# Nanobody variants against RNA 2',3'-cyclic phosphodiesterase

The target was RNA 2',3'-cyclic phosphodiesterase from Gammaproteobacteria.

Target sequence: MSEERYFFALWPDETVRYRLSTLAHTSEPGEGRRHNAKDLHMTLVFLGQIAPSQKRCIEDVADGIRGAPIELSIDRTGYWSRPRIFWASPGETPPALSQLVVDLNNGLTGCGHEPEERSYKPHVTLYRKARRVVPQQLAEPIVWQVNEFVLASSANPGSSGTRYQVLRRWALG

Starting nanobody, numbered sequentially rather than by an antibody scheme: QVQLQESGGGLVQAGGSLRLSCAVSGITVSEAFFYWYRQAPGKQRELVAIIMSRRYISYADSAKGRFTISRDNTKNTVYLQMDNLKPEDTAVYYCNAESDDGEYWGQGTQVTVSS

Computed backbone of the complex, before any changes:
Amino acid sequence: MSEERYFFALWPDETVRYRLSTLAHTSEPGEGRRHNAKDLHMTLVFLGQIAPSQKRCIEDVADGIRGAPIELSIDRTGYWSRPRIFWASPGETPPALSQLVVDLNNGLTGCGHEPEERSYKPHVTLYRKARRVVPQQLAEPIVWQVNEFVLASSANPGSSGTRYQVLRRWALG
Amino acid sequence: QVQLQESGGGLVQAGGSLRLSCAVSGITVSEAFFYWYRQAPGKQRELVAIIMSRRYISYADSAKGRFTISRDNTKNTVYLQMDNLKPEDTAVYYCNAESDDGEYWGQGTQVTVSS
């Protein structure tokens, strides 16, 4: 029985990954586990463990998505004390990103997925189990041109050896 | 099993140079991102240099213009060339790698810069 957890995400290209990793390595919260640079991402929809038959359904939903390309401006960092994560985010969520999340959630109800009731808060986790880090506005925002979204999975989530895999990609535009 | 082994540290006079080596086994250097950190006595460990690829190299402000990170795929080794060394550069220097499988650290090599 696989313990893999599935999610839809935006996956950074080499330039964006470099800039996000540099931000994470220079922020040094003194405590916490830094995400591996190769695992940095922005989640769209978390699916959790899914049956093999459900995987086909969720991929069919993604096949039907007709979303626009997204320009993200990652311009700030922050800290959420309850989950103890240090993250980077856009200050304002682009409308195309919000629409993509809505479209995914709407389609996924046909696969048995219940959307979260909380509003979507786009972020890239830089550290887990962090202590409070002073949030900052970035002097130079990290520009991320998004032309695709992905289905990804993680084995052994929450361990120091967690490794994410990009399984499929879908174009936007 | 991934292992990182630093070497090349030692005692050097201010203004001198050293080249640190991080010998890598268990993965090839092209499969991972590499970092040099240092930790002086009583201080927190701090980032010195990053290499993710030939195009994506970065340095801490304290190292810019004096230190050069590089890698040699043939020898499976990452280097830190340190020039114009200052007493403030005295520290244990650590090699760090991020691969698809996780994060790895070497045991460190001591650099001591005398005035």

All structures and effects on binding described here were computed, not measured.

Mutant 1. Swapping F33E in CDR1 and S58L in CDR2 reduced predicted binding relative to the starting nanobody, which remained the parent sequence. F33 had rested against target R17, A37 and K38, while S58 only grazed target Y18 and T22. The mutant gave no reliable model of the complex. Glutamate might seem a match for two basic neighbors, but it probably could not replace the ring's packing against their nonpolar portions. Neither swap was tested alone.

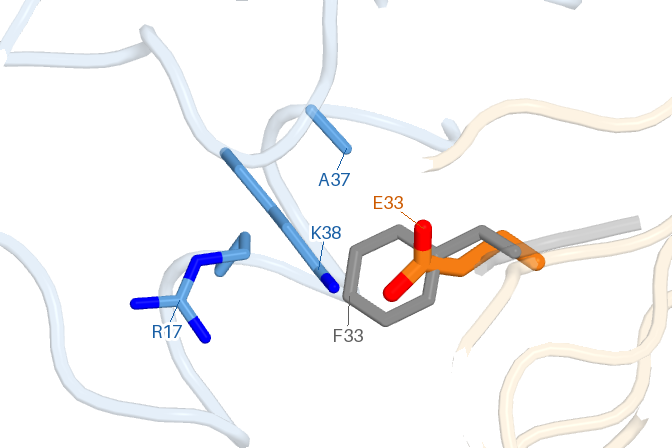
F33E beside target R17, A37 and K38, with the old side chain in gray, the new one in orange and target residues in blue. In every panel, a dashed line is a polar contact in that particular model; only those that persist from model to model count as bonds in the text.

Mutant 2. The single CDR2 swap M52Y was computed to be unfavorable and was not kept. M52 had lain against Y18 and S21 on a target helix. The tyrosine's contacts could not be established, but one reading is that a rigid ring fitted less easily than flexible methionine among the binder residues then surrounding it.

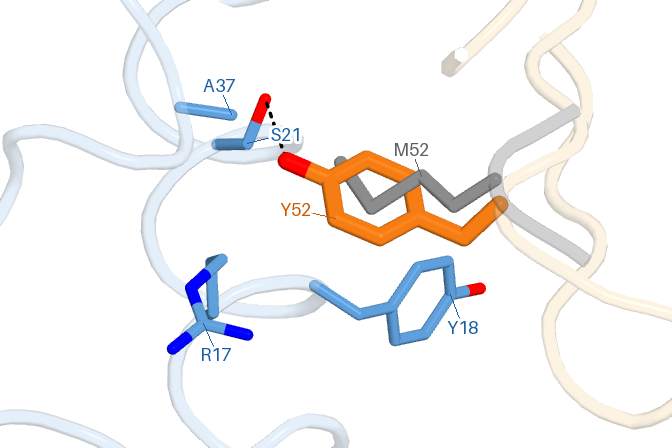
M52Y with target R17, Y18, S21 and A37.

Mutant 3. With E31I in CDR1 and S58R in CDR2, predicted affinity decreased, so the parent sequence stood. E31 had hydrogen-bonded to target K38 through its backbone, and S58 had sat at the edge of target Y18 and T22. Isoleucine could in principle keep a backbone bond, so the cost may have come from removing an acid near the lysine or from adding a long, charged arginine beside the helix. No dependable structure was available to decide.

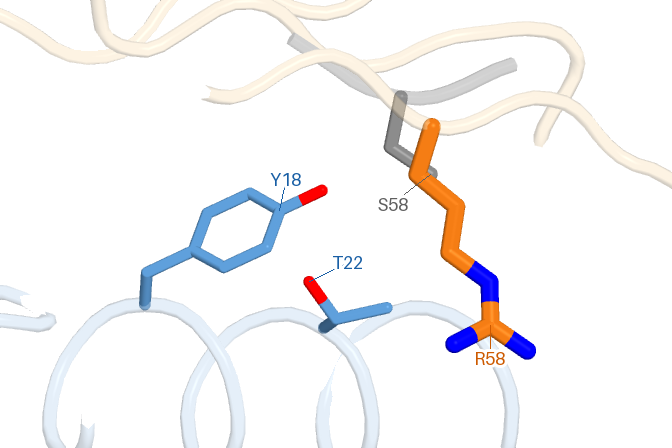
S58R with target Y18 and T22.

Mutant 4. The modelled interaction got weaker with I57T in CDR2 and S99D in CDR3, and both were dropped. I57 had hydrogen-bonded to target Y18 and S99 to target N36, each through the binder's backbone. Such bonds need no particular side chain, and the mutant could not be placed with confidence, so the contacts did not explain the loss.

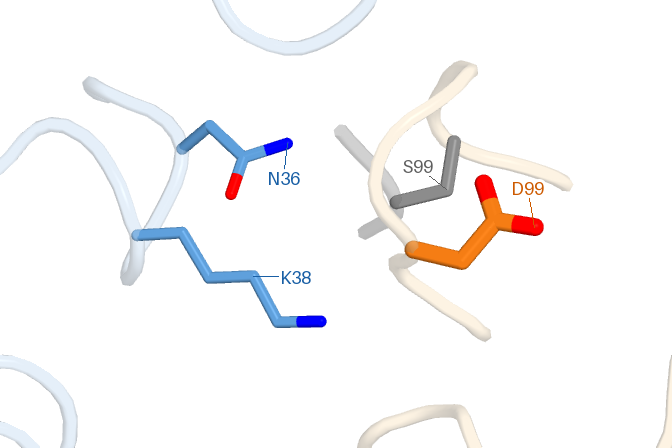
S99D with target N36 and K38.

Mutant 5. Combining V29A in CDR1 with E103D in CDR3 improved predicted binding, and this mutant became the parent sequence. Position 29 had no lasting contact with the target before or after. D103 kept the salt bridge that E103 had made with target R34, using a side chain one carbon shorter. Elsewhere, binder D100 came to rest against target T162, while E31 and F33 lost their contacts with target K38, and Y56 stopped packing against target T15. The shorter acid may have let CDR3 settle differently, although the gain could not be assigned to either swap.

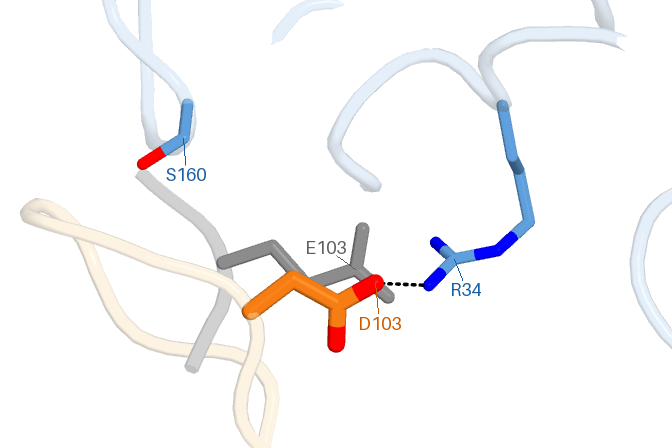
E103D with target R34 and S160.

Mutant 6. Y35H in CDR1, together with E98D and G102K in CDR3, sharply decreased predicted affinity, and none was retained. Y35 had hydrogen-bonded to target S21 and H25 and leaned against that histidine. E98 had formed a salt bridge with target R34, packed against target N36 and hydrogen-bonded to the backbone of target A37. G102 had only brushed target S160 and G161. No trustworthy pose emerged. Shorter side chains at 35 and 98 plausibly fell short of their partners, and the lysine added bulk and positive charge to an acidic loop facing basic target residues.

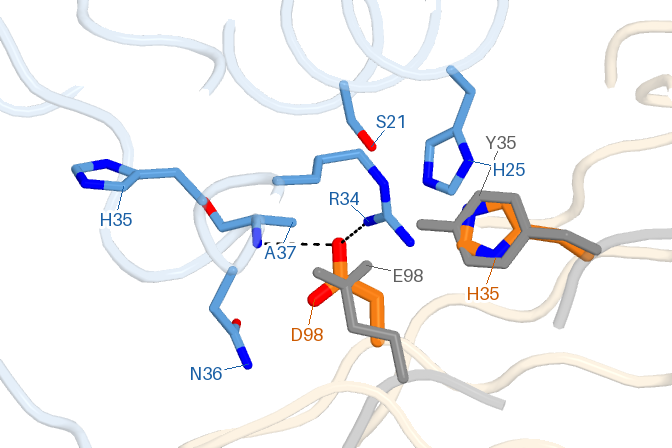
E98D and Y35H with target S21, H25, R34, H35, N36 and A37.

Mutant 7. On its own, E98Q reduced predicted binding, leaving the parent sequence as it was. Glutamine has nearly the shape of glutamate and can still hydrogen-bond, but it cannot form the salt bridge with target R34. Although the new contacts were uncertain, so conservative a swap suggested that the negative charge at 98 mattered in itself.

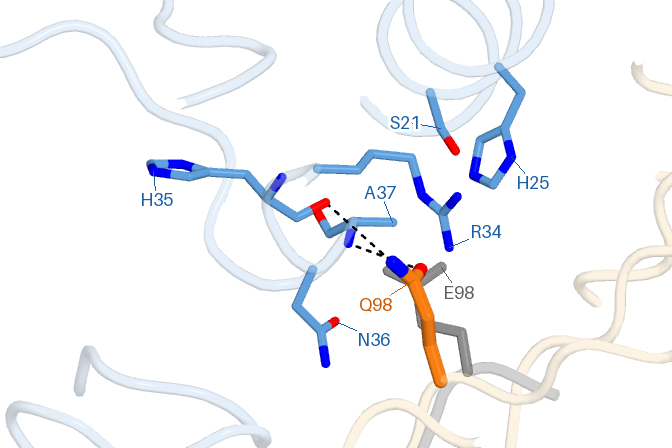
E98Q with target R34, N36, A37 and nearby residues.

Mutant 8. The pair Y35N and E98I was computed to be strongly unfavorable and was discarded. Asparagine lacked the ring and reach with which Y35 had engaged target S21 and H25. Isoleucine offered neither a charge for target R34 nor an acceptor for the backbone of target A37. The complex was not modelled reliably, but disturbing both patches at once was a likely reason for the size of the drop.

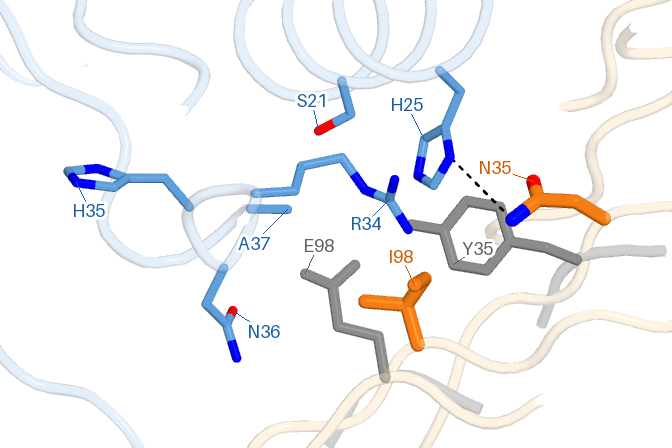
E98I and Y35N with target S21, H25, R34, H35, N36 and A37.

Mutant 9. The modelled interaction became much weaker with the lone CDR3 swap D103Y, so the aspartate stayed. D103 had been the second acid paired with target R34. Where the tyrosine would sit was unresolved, but a large neutral ring could not keep that salt bridge and may also have crowded the neighboring target loops.

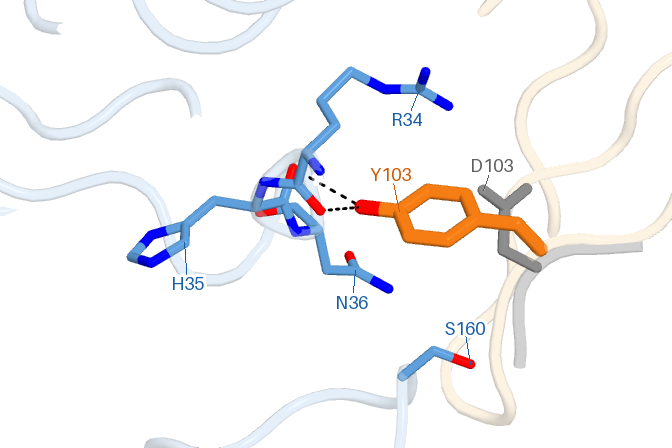
D103Y with target R34, H35, N36 and S160.

Mutant 10. Predicted binding was greatly reduced by Y56S in CDR2 with D101Y and D103E in CDR3, and the parent sequence was kept. Y56 had hydrogen-bonded to target T15 and lain against target Y18, while D101 had scarcely reached target S160 and G161. D103E restored a glutamate that had paired with target R34 in the starting nanobody, so it seemed unlikely to account for the whole loss. Serine may have left target Y18 uncovered, and D101Y exchanged a charge for bulk, but without a credible pose these remained guesses.

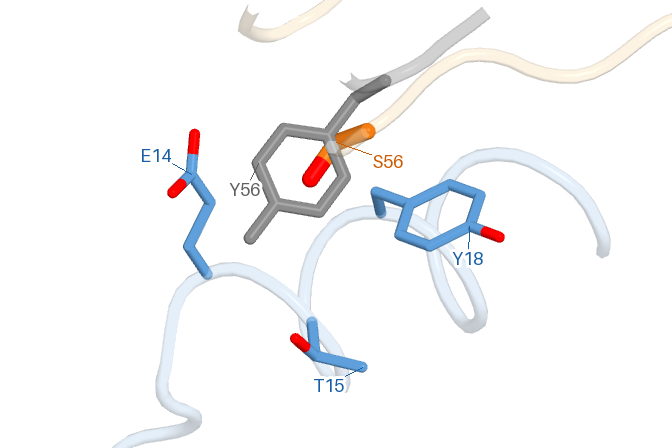
Y56S with target E14, T15 and Y18.

Mutant 11. Predicted affinity increased markedly with the single CDR2 swap S58H, which was carried into the parent sequence. Where serine had hardly reached target T22, histidine packed against both target Y18 and T22. Other contacts formed too: binder F33 with target K38, binder I50 with target H25, and binder Y56 with target T15. A compact, polar ring apparently filled spare room along the helix. Leucine and arginine had been tried here only alongside other swaps, so their own suitability stayed uncertain.

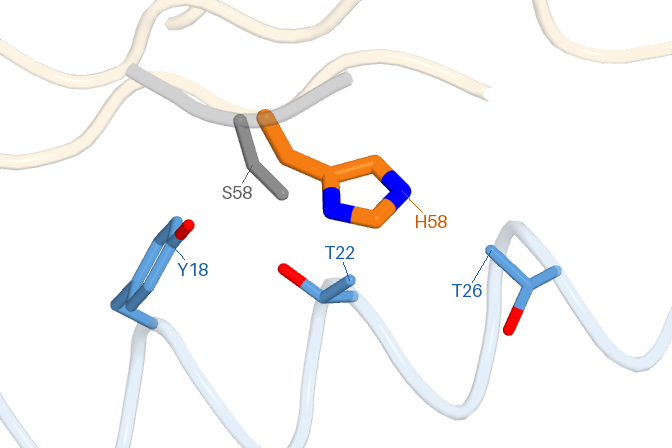
S58H with target Y18, T22 and T26.

Mutant 12. T28S in CDR1, with M52Y and Y56V in CDR2, was computed to be favorable, and all three entered the parent sequence. Position 28 made no persistent target contact in either form. M52 had by then touched only target Y18, whereas Y52 packed against target Y18 and S21 and hydrogen-bonded to target S21 and T22 and to the backbone of target Y18 and T22. V56 stayed against target Y18 but gave up the tyrosine's contacts with target E14 and T15. Binder F33 traded target K38 for target Y18, with which binder I57 and H58 lost contact. Since M52Y alone had reduced predicted binding in mutant 2, context evidently mattered. The smaller V56 may have made room for the ring, or H58 may have altered the fit, but no mutant separated these possibilities.

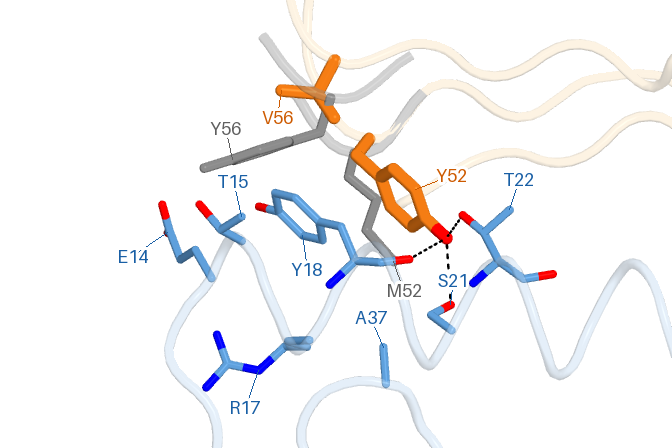
M52Y and Y56V with target E14, T15, Y18, S21, T22 and nearby residues.

Mutant 13. With F33W in CDR1 and E98D and D101W in CDR3, the modelled interaction got far weaker, and the swaps were set aside. F33 had fitted against target Y18 and A37, E98 had engaged target R34, N36 and A37, and D101 had skimmed target S160 and G161. The new arrangement could not be determined. Either tryptophan may have been too large, or aspartate too short. Both mutants containing E98D fared very poorly, which hinted that length mattered at 98, though each carried other swaps.

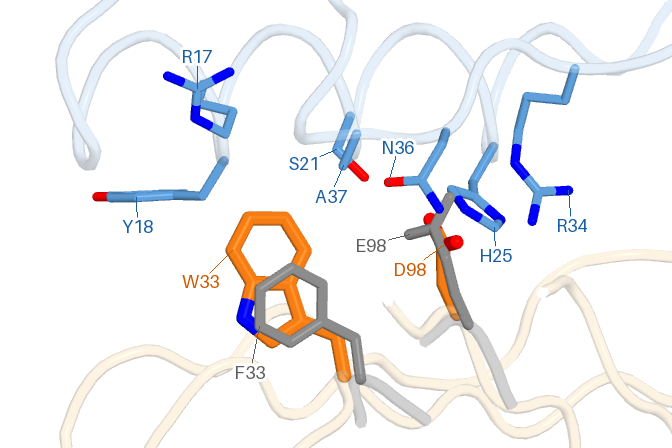
E98D and F33W with target Y18, R34, N36, A37 and nearby residues.

Mutant 14. Y52S alone caused a large decrease in predicted affinity and was not adopted. Y52 had combined packing and hydrogen bonding across target Y18, S21 and T22. The serine mutant had no well-defined pose, but a hydroxyl so close to the binder's backbone probably could not reach the same partners, and the ring's surface was gone.

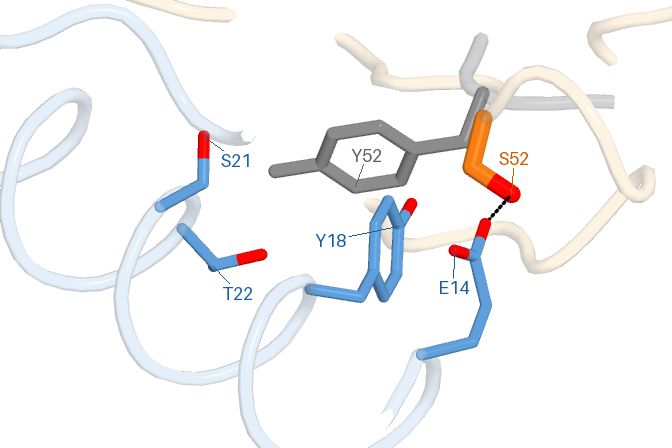
Y52S with target E14, Y18, S21 and T22.

Mutant 15. The swap Y52L was computed to be highly unfavorable, and tyrosine remained. Leucine offered nonpolar bulk for target Y18 but no side-chain hydrogen bonds for target S21 or T22. Its placement was uncertain, yet together with Y52S the result implied that this parent sequence relied on both the ring and the hydroxyl at its tip.

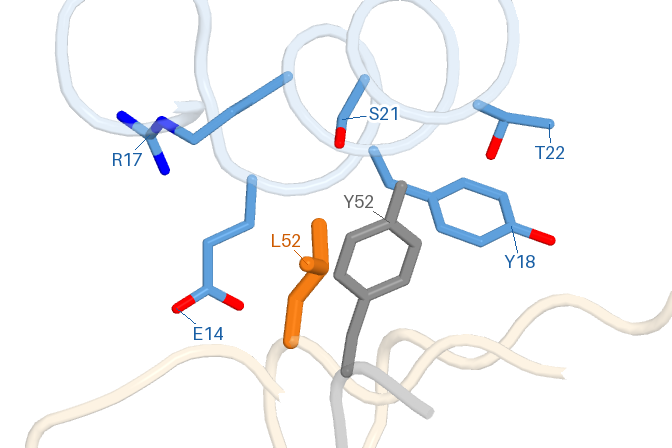
Y52L with target E14, R17, Y18, S21 and T22.

The best design was mutant 12, which carried T28S, V29A, M52Y, Y56V, S58H and E103D. Its predicted binding was greatly improved over the starting nanobody, and its interface was modelled with confidence.

Final sequence: QVQLQESGGGLVQAGGSLRLSCAVSGISASEAFFYWYRQAPGKQRELVAIIYSRRVIHYADSAKGRFTISRDNTKNTVYLQMDNLKPEDTAVYYCNAESDDGDYWGQGTQVTVSS

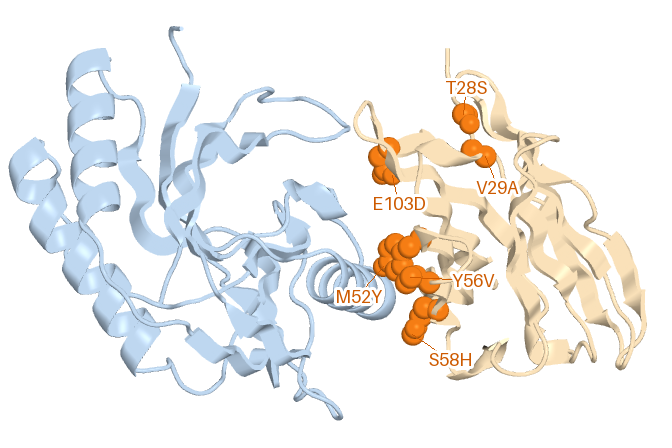
The whole final complex, with the target in pale blue, the binder in pale orange and side chains that differ from the start as orange spheres.

The predictions favored a binder that covered the target helix from Y18 to H25 with aromatic and nonpolar side chains. Histidine at binder position 58, against target T22, gave the clearest single gain. Tyrosine at 52 supplied packing and hydrogen bonds, but was favored only in a background that included V56 and H58. Binder F33 spanned target Y18 and A37, while binder Y35, Y37, L47 and I50 gathered around target H25, and framework R45 paired with target E28. Positions 37, 45, 47 and 50 were never varied, so their roles rested on modelled contacts alone.

At the target's basic patch, the predictions favored an acidic CDR3: glutamate at 98 and aspartate at 103 for target R34, with the unvaried D100 meeting target K38 and T162. They argued against removing the charge at 98 or 103, and against replacing an established Y52 with serine or leucine. Less directly, since the evidence came from combined swaps, they also discouraged shortening E98 or Y35, putting a charged or larger residue at 33, and adding bulk at 101 or 102.